# Editing a nanobody against a bacterial SCP2 domain-containing protein

Target, an SCP2 domain-containing protein: MAYTDVKETFEKMPSVFNAEKAQGIDAAVQYFIEGAGGGNWFIELKDGNCRVEEGTHDSPKVTITMNTGIWLALVNQEMSGMQAAMSGKLKAQGDTMLAQKIPLIFPL

Starting nanobody binder, numbered sequentially along its chain: QVQLQESGGGLVQAGGSLRLSCAASGSISSLSGVGWYRQAPGKQRELVAHSFLGSETEYADSVKGRFTISRDNAKNTVYLQMNSLKPEDTAVYYCNALRGLAPGPGAEYWGQGTQVTVSS

This is the structural model for those sequences.
Amino acid sequence: MAYTDVKETFEKMPSVFNAEKAQGIDAAVQYFIEGAGGGNWFIELKDGNCRVEEGTHDSPKVTITMNTGIWLALVNQEMSGMQAAMSGKLKAQGDTMLAQKIPLIFPL
Amino acid sequence: QVQLQESGGGLVQAGGSLRLSCAASGSISSLSGVGWYRQAPGKQRELVAHSFLGSETEYADSVKGRFTISRDNAKNTVYLQMNSLKPEDTAVYYCNALRGLAPGPGAEYWGQGTQVTVSS
């Protein structure tokens, strides 16, 4: 089933968390999802655990910004992260290595 | 499935140069990032260089100014130019590739490694 709700996708992340892929990572990723149905969420990885919350983290290692439609297209595999970034529809600032690990850690 | 094969390692005197190549079995233009890691005997594997989307690069402090990562999308090849080599650069060098940038499917690929030995 295709996701249609951004909040639902973030709420699902803890249930698919892959702790093995998160080993050795103590950091936070901040998402800014713009537009109708969007919002701010962060993922905090610490000691092999995750915390996914709506809001803004105090010291994220990477910040990722895109609009609602792009987020849903990525999660539903209708667009690749590469396509979004190269076309300017996704902006990542900071630790881009961490940003690339997220799909391995949270396989939605 | 992407397969990665390194080449270009060998023995070189301190102060010399080597260029490592990593041939990919698929298009590297579909990968979000490519990079090089190294592992010396008795040490943990460490990042040497990483290229995100071909434009954003990160280097280990120990190699900044001496090593340069690059790619040739037409040849599906990633390079590591290593200049001013030191004995401390002796290690097995591994090519690494990542696909993905947001939740959803992702992948990480590793080559089998190529030995670089820098003699004094």

Every structure and outcome here is a computed prediction, with no lab measurement behind it.

## Candidate 1

The edit is valine in place of Leu98, a residue in the binder's CDR3 loop that rests against target Gln100. Does predicted binding go up, go down or stay flat?

Result: Down, sharply, so the starting design remains the current lead. No reliable bound structure emerges, but the shorter valine may fail to reach target Gln100.

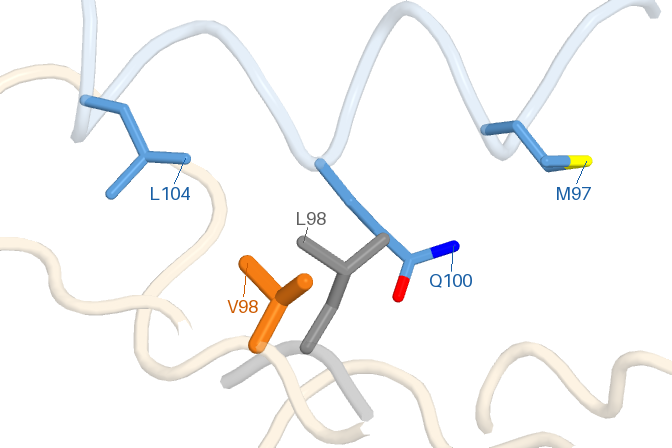
Valine in place of Leu98, with the old side chain gray, the new one orange, and target Met97, Gln100 and Leu104 blue. Dashes in these pictures mark polar contacts in a single prediction; the description keeps to bonds found in a majority of the models.

## Candidate 2

Glycine goes in place of binder Ala102, which grazes target Leu74 and Pro103 from CDR3. Is the binder predicted to attach better?

Result: Yes, and this becomes the current lead. Gly102 lightly touches target Leu90 and Pro103, while the binder's own Pro103 gains packing against target Leu74. Glycine's flexibility may let the loop settle more closely.

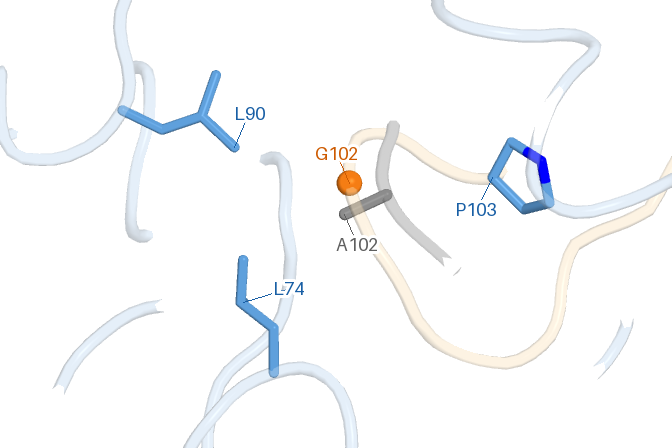
Glycine in place of Ala102, with target Leu74, Leu90 and Pro103.

## Candidate 3

The binder takes phenylalanine in place of Leu31 (CDR1), tryptophan in place of His50 (CDR2) and alanine in place of Pro105 (CDR3). Leu31 grazes target Met82, His50 packs against target Met97 and hydrogen-bonds to Gln100, and Pro105 meets target Gln77. Would these edits compromise the predicted hold?

Result: Yes, severely, and the set is dropped. The binder cannot be placed with confidence, and no single edit can be blamed.

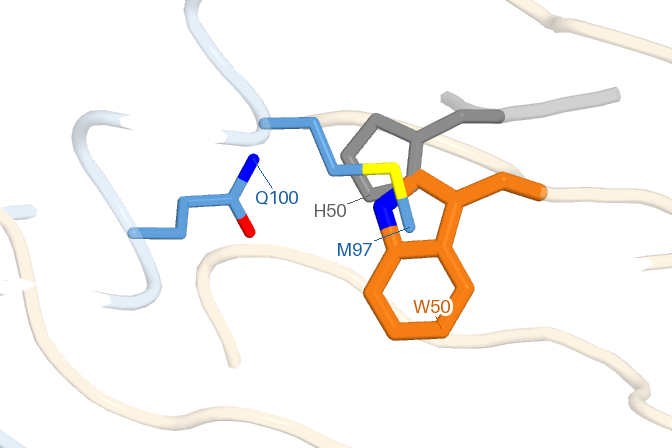
Tryptophan in place of His50, with target Met97 and Gln100.

## Candidate 4

The binder takes tyrosine in place of Phe52 (CDR2), histidine in place of Leu101 and glycine in place of Pro103 (both CDR3). Phe52 contacts target Thr96 and Gln100; Leu101 meets target Gly81, Leu90 and Ala99; Pro103 lies against target Trp71, Leu74 and Val75. Is predicted binding up, down or flat?

Result: Far down, and the current lead stands. The bound arrangement is uncertain. Losing nonpolar packing at two CDR3 positions could explain the drop, though the edits are not separated.

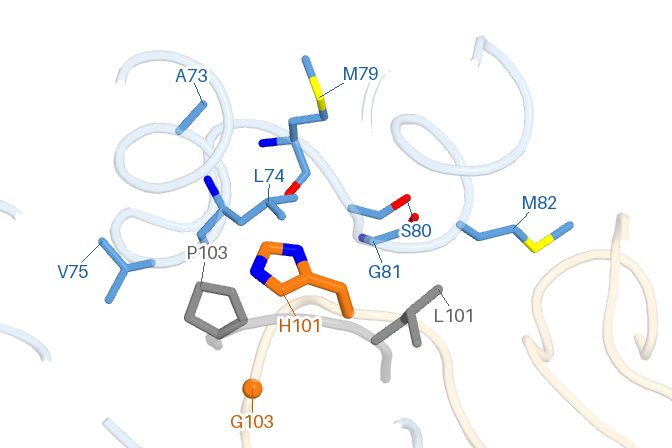
Histidine in place of Leu101 and glycine in place of Pro103, overlaid on the earlier pose beside target Leu74, Val75 and Gly81.

## Candidate 5

This binder has tryptophan in place of His50, valine in place of Pro103 and alanine in place of Pro105. The old residues contact, respectively, target Met97 and Gln100, the target's nonpolar patch of Trp71, Leu74 and Val75, and target Gln77. Is attachment expected to improve?

Result: Yes, and all three edits enter the current lead. The new residues keep those partners. Binder Gly102 gains backbone hydrogen bonds to target Tyr31 and the backbone of Ala99, and binder Leu101 now meets target Gln100. Binder Glu58 no longer sits near the like-charged target Asp95, although binder Glu108 loses its salt bridge to target Lys101.

Removing two rigid prolines may free the loop to form the new bonds, but no edit can be credited alone. Two of them also appear in candidate 3, so context seems to matter.

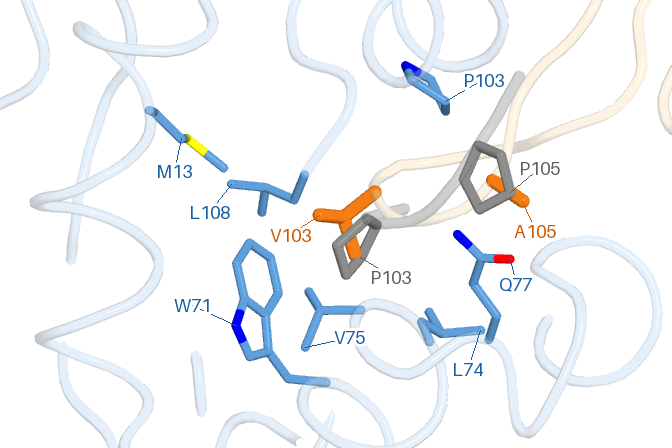
Valine in place of Pro103 and alanine in place of Pro105, with target Trp71, Leu74, Val75 and Gln77.

## Candidate 6

Glutamate goes in place of binder Ser32, a CDR1 residue that touches and hydrogen-bonds to target Gln100. Is the modelled hold likely to suffer?

Result: Yes, it loosens, and serine stays. Glu32 packs against target Met82 and bonds to its backbone. Its own backbone bonds to target Gln100, but binder Gly33 loses its bond there. The longer side chain probably disturbs a close polar fit.

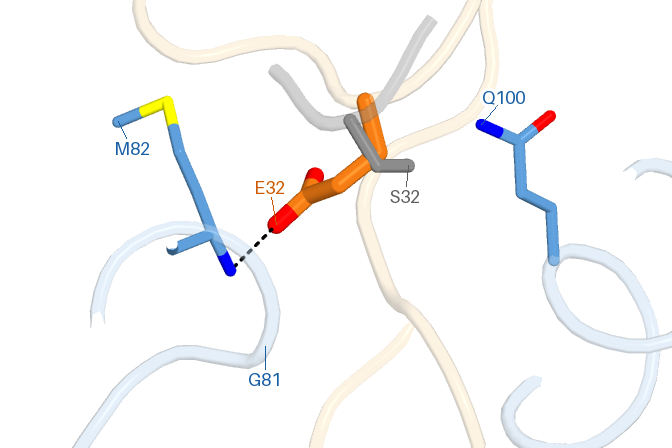
Glutamate in place of Ser32, with target Gly81, Met82 and Gln100.

## Candidate 7

Threonine goes in place of binder Phe52, which lies against target Thr96 and Gln100. Up, down or flat for predicted binding?

Result: Flat, so the current lead is unchanged. Thr52 only skims those residues. Binder Ser32 switches to a backbone bond with target Gln100, and binder Gly33 loses its bond. New packing of binder Ser32 and Leu101 against target Met82 may offset the losses.

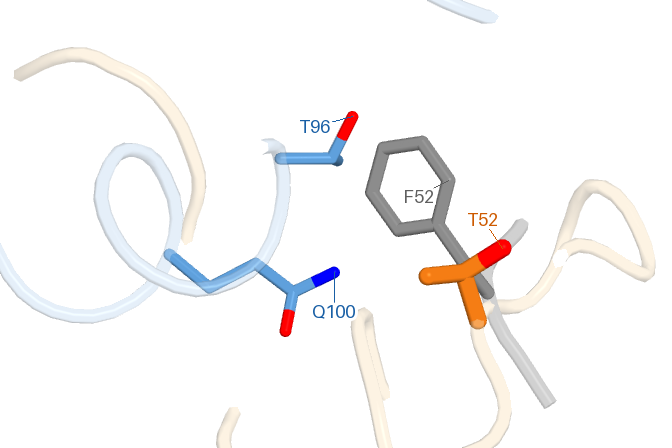
Threonine in place of Phe52, with target Thr96 and Gln100.

## Candidate 8

The edit is tryptophan in place of binder Leu98, which leans on target Gln100. Does the modelled binder attach better?

Result: No, far less well, and leucine stays. Trp98 bonds to the backbone of target Gln100 and meets Leu104, but the binder shifts. Its Ser32 loses packing with target Gln100, its Gly33 loses the bond there, and its Trp50 leaves target Met97. With valine also unfavorable, this site seems to need leucine's size and shape.

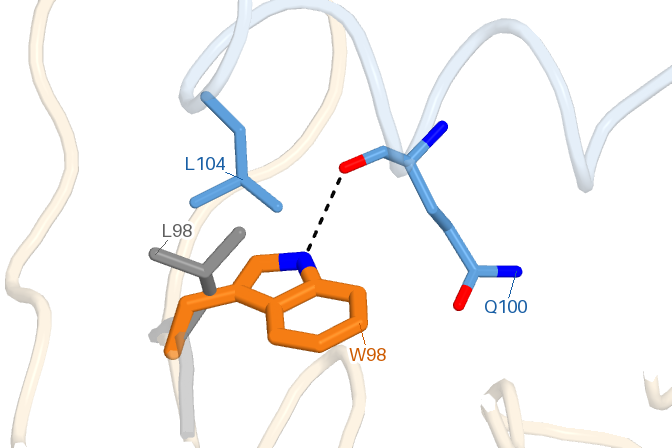
Tryptophan in place of Leu98 beside target Gln100 and Leu104, with the old binder overlaid on the new pose.

## Candidate 9

Serine goes in place of binder Glu108, a CDR3 residue resting against target Leu104. Would this weaken the predicted hold?

Result: Yes, greatly, and the edit is discarded. No dependable complex is predicted. Serine lacks both glutamate's reach and its charge, and either could matter.

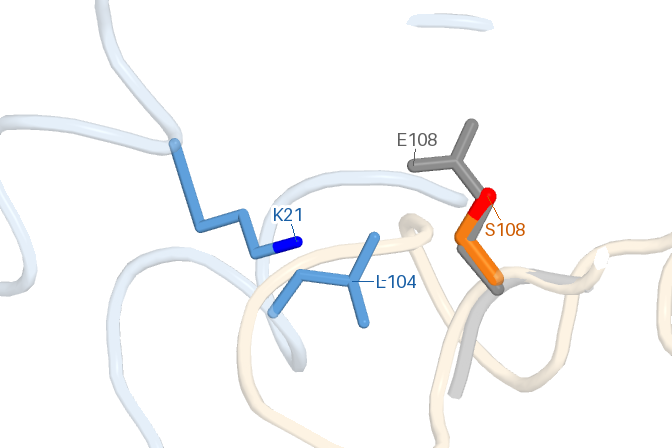
Serine in place of Glu108, overlaid on the earlier pose beside target Lys21 and Leu104.

## Candidate 10

Aspartate goes in place of binder Gly106, which brushes target Pro103 and Leu104 from CDR3. Does computed binding rise, fall or stay level?

Result: It falls steeply, so glycine stays. The binder's placement is uncertain, but a charge beside two nonpolar residues, or reduced backbone freedom, could be costly.

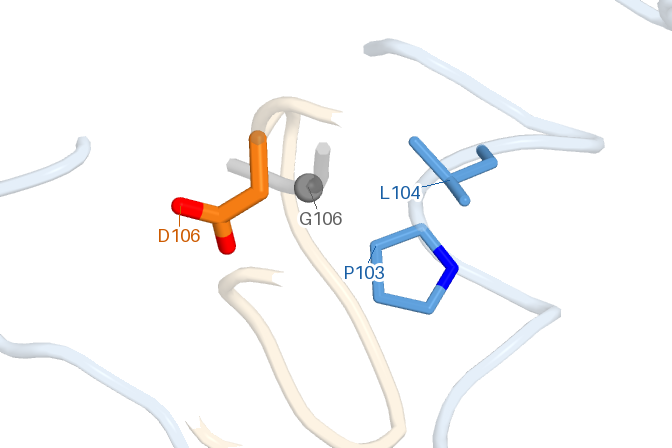
Aspartate in place of Gly106, with target Pro103 and Leu104.

## Candidate 11

The only edit is phenylalanine in place of binder Leu31, which just reaches target Met82. Is better attachment predicted?

Result: Yes, and Phe31 joins the current lead. It too only grazes target Met82, so the contacts do not explain the gain. All three edits from candidate 3 are now carried forward, this time alongside binder Val103, suggesting that their effect depends on that position.

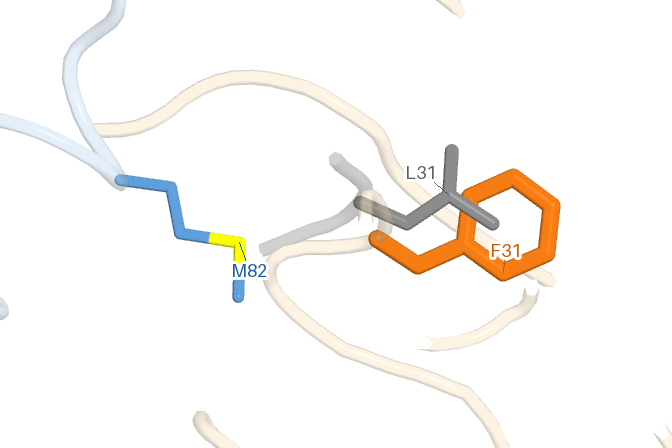
Phenylalanine in place of Leu31, with target Met82.

## Candidate 12

The binder takes glutamate in place of Ser30 (CDR1), aspartate in place of Ser32 and arginine in place of Leu101. Ser30 brushes target Met82, Ser32 bonds to target Gln100, and Leu101 sits among target Gly81, Leu90, Ala99 and Gln100. Would the expected hold be compromised?

Result: Yes, badly, and none is kept. Glu30 still only brushes target Met82, Asp32 bonds with target Met82 and Gln100, and Arg101 meets target Gly81, Ala85 and Leu90. Target Gln100 loses its bond to binder Gly33 and its packing with binder Trp50 and Leu98. Together, the charged residues probably disrupt the fit around it.

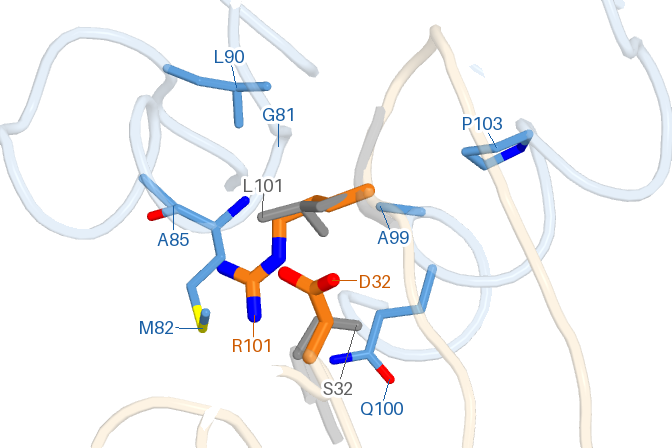
Arginine in place of Leu101 and aspartate in place of Ser32, with target Met82, Ala85, Leu90 and Gln100.

## Candidate 13

Methionine goes in place of binder Gly100, a CDR3 residue in faint contact with target Gln100 and Pro103. Is modelled binding up, down or flat?

Result: Down by a wide margin, and the current lead stands. No trustworthy pose emerges. The loop may need glycine's flexibility or lack room for a side chain here.

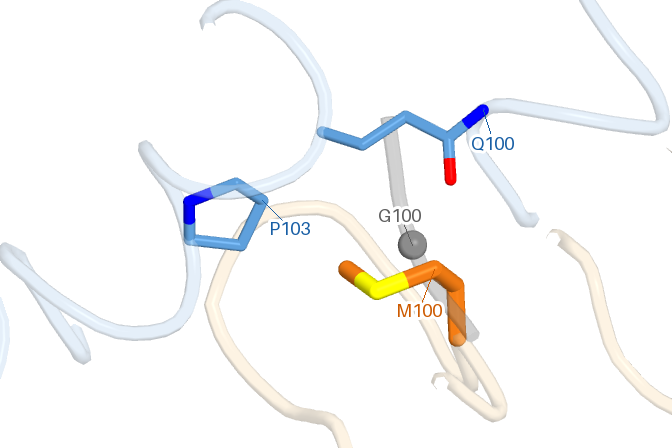
Methionine in place of Gly100, with target Gln100 and Pro103.

## Candidate 14

The edit is glutamate in place of binder Leu101, which nestles against target Gly81, Leu90, Ala99 and Gln100. Is the binder expected to attach better?

Result: No, much less well, so leucine stays. The complex cannot be modelled confidently. Burying a negative charge in this largely nonpolar site is a likely cause.

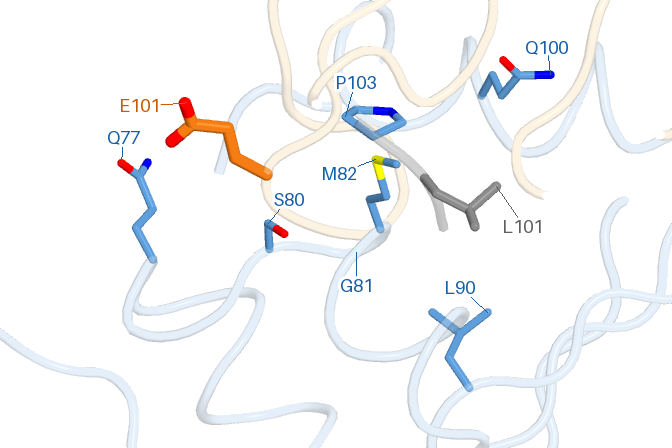
Glutamate in place of Leu101, overlaid on the earlier pose beside target Gly81, Met82, Leu90 and Gln100.

## Candidate 15

The binder takes valine in place of Ser30, proline in place of Leu53 (CDR2) and asparagine in place of Gly106. Ser30 grazes target Met82, Leu53 presses against target Met82 and Met86, and Gly106 skims target Pro103 and Leu104. Would the computed hold suffer?

Result: Yes, it weakens, and the set is dropped. Val30 stays peripheral and Asn106 packs more fully than glycine, but Pro53 loses target Met86. At target Gln100, binder Ser32 switches to a backbone bond, Gly33 loses its bond and Trp50 loses packing. These losses plausibly outweigh the gains, though each edit's share is unknown.

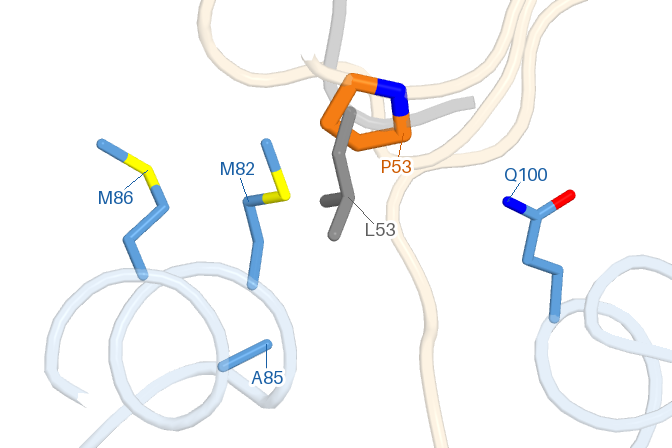
Proline in place of Leu53, with target Met82, Ala85, Met86 and Gln100.

## Candidate 16

Leucine goes in place of binder Ser32, a hydrogen-bond partner of target Gln100. Does predicted binding go up, go down or stay flat?

Result: Sharply down, and serine stays. Leu32 packs against target Met82 instead, while binder Trp50 loses target Gln100 and binder Leu101 loses target Gly81. Leucine has no hydroxyl to bond with, and its bulk may displace its neighbors.

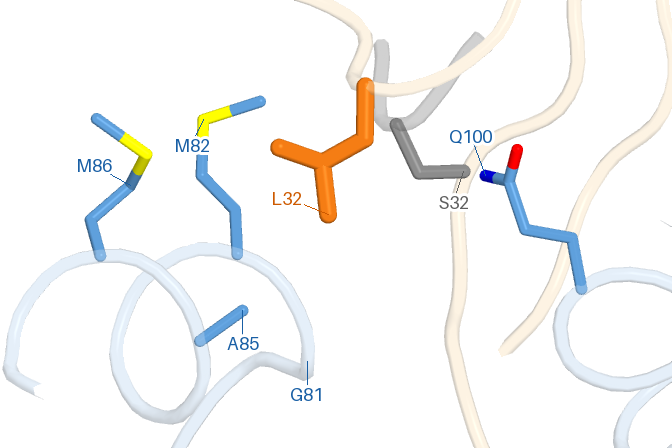
Leucine in place of Ser32, with target Gly81, Met82 and Gln100.

## Candidate 17

Tyrosine goes in place of binder Ser32, which sits against target Gln100 and bonds to it. Does predicted attachment improve?

Result: No, it is far weaker, and the current lead stands. Tyr32 touches target Met82 and Gln100 without a hydrogen bond, and binder Trp50 and Phe52 lose their contacts with that glutamine. A hydroxyl on so large a side chain apparently cannot stand in for serine's.

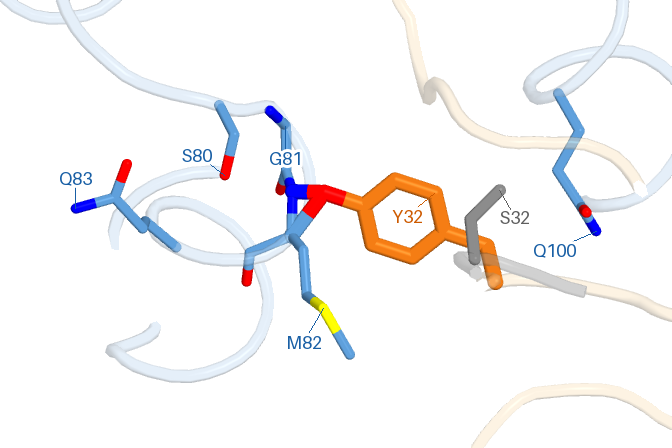
Tyrosine in place of Ser32, with target Gly81, Met82 and Gln100.

## The best design

Candidate 11 is the overall best: QVQLQESGGGLVQAGGSLRLSCAASGSISSFSGVGWYRQAPGKQRELVAWSFLGSETEYADSVKGRFTISRDNAKNTVYLQMNSLKPEDTAVYYCNALRGLGVGAGAEYWGQGTQVTVSS

It carries phenylalanine in place of Leu31, tryptophan in place of His50, glycine in place of Ala102, valine in place of Pro103 and alanine in place of Pro105. Its predicted binding is far better than the starting design's, and its interface is modelled with confidence.

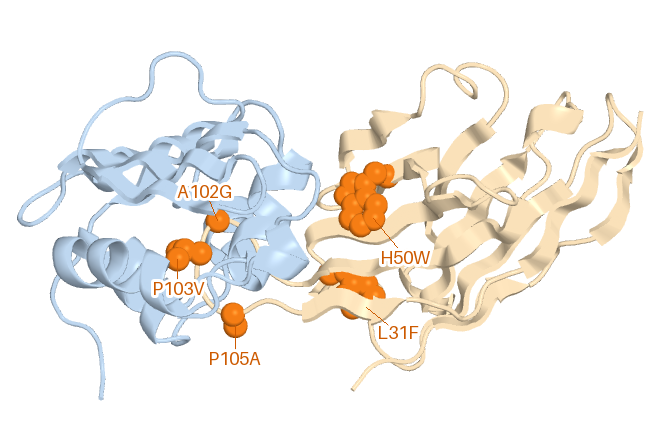
The whole final complex, with the target pale blue, the binder pale orange and the side chains that differ from the start as orange spheres.

## What this target wants from a binder

The predictions favor a close fit around target Gln100, with hydrogen bonds from binder Ser32, Gly33 and Trp50 and packing from binder Phe52, Leu98 and Leu101. Position 32 does best with small, polar serine and position 98 with leucine, while position 52 tolerates threonine.

They also favor nonpolar side chains against the target's nonpolar surfaces: Leu101 at target Leu90 and Ala99, Val103 at target Trp71, Leu74 and Val75, Leu53 at target Met82 and Met86, and Trp50 with framework Leu47 at target Met97. Binder Phe31 helps for reasons that remain unclear.

In the binder's CDR3, the preferred pattern is glycine at 100, 102 and 106, with Val103 and Ala105 in the company of CDR2's Trp50. Binder Glu108 is worth keeping: it rests on target Leu104 and, in the final model, forms a salt bridge with target Lys21.

The predictions disfavor larger residues at binder positions 32 and 100, a negative charge at 101 or 106, and new contacts that come at the cost of the fit around target Gln100.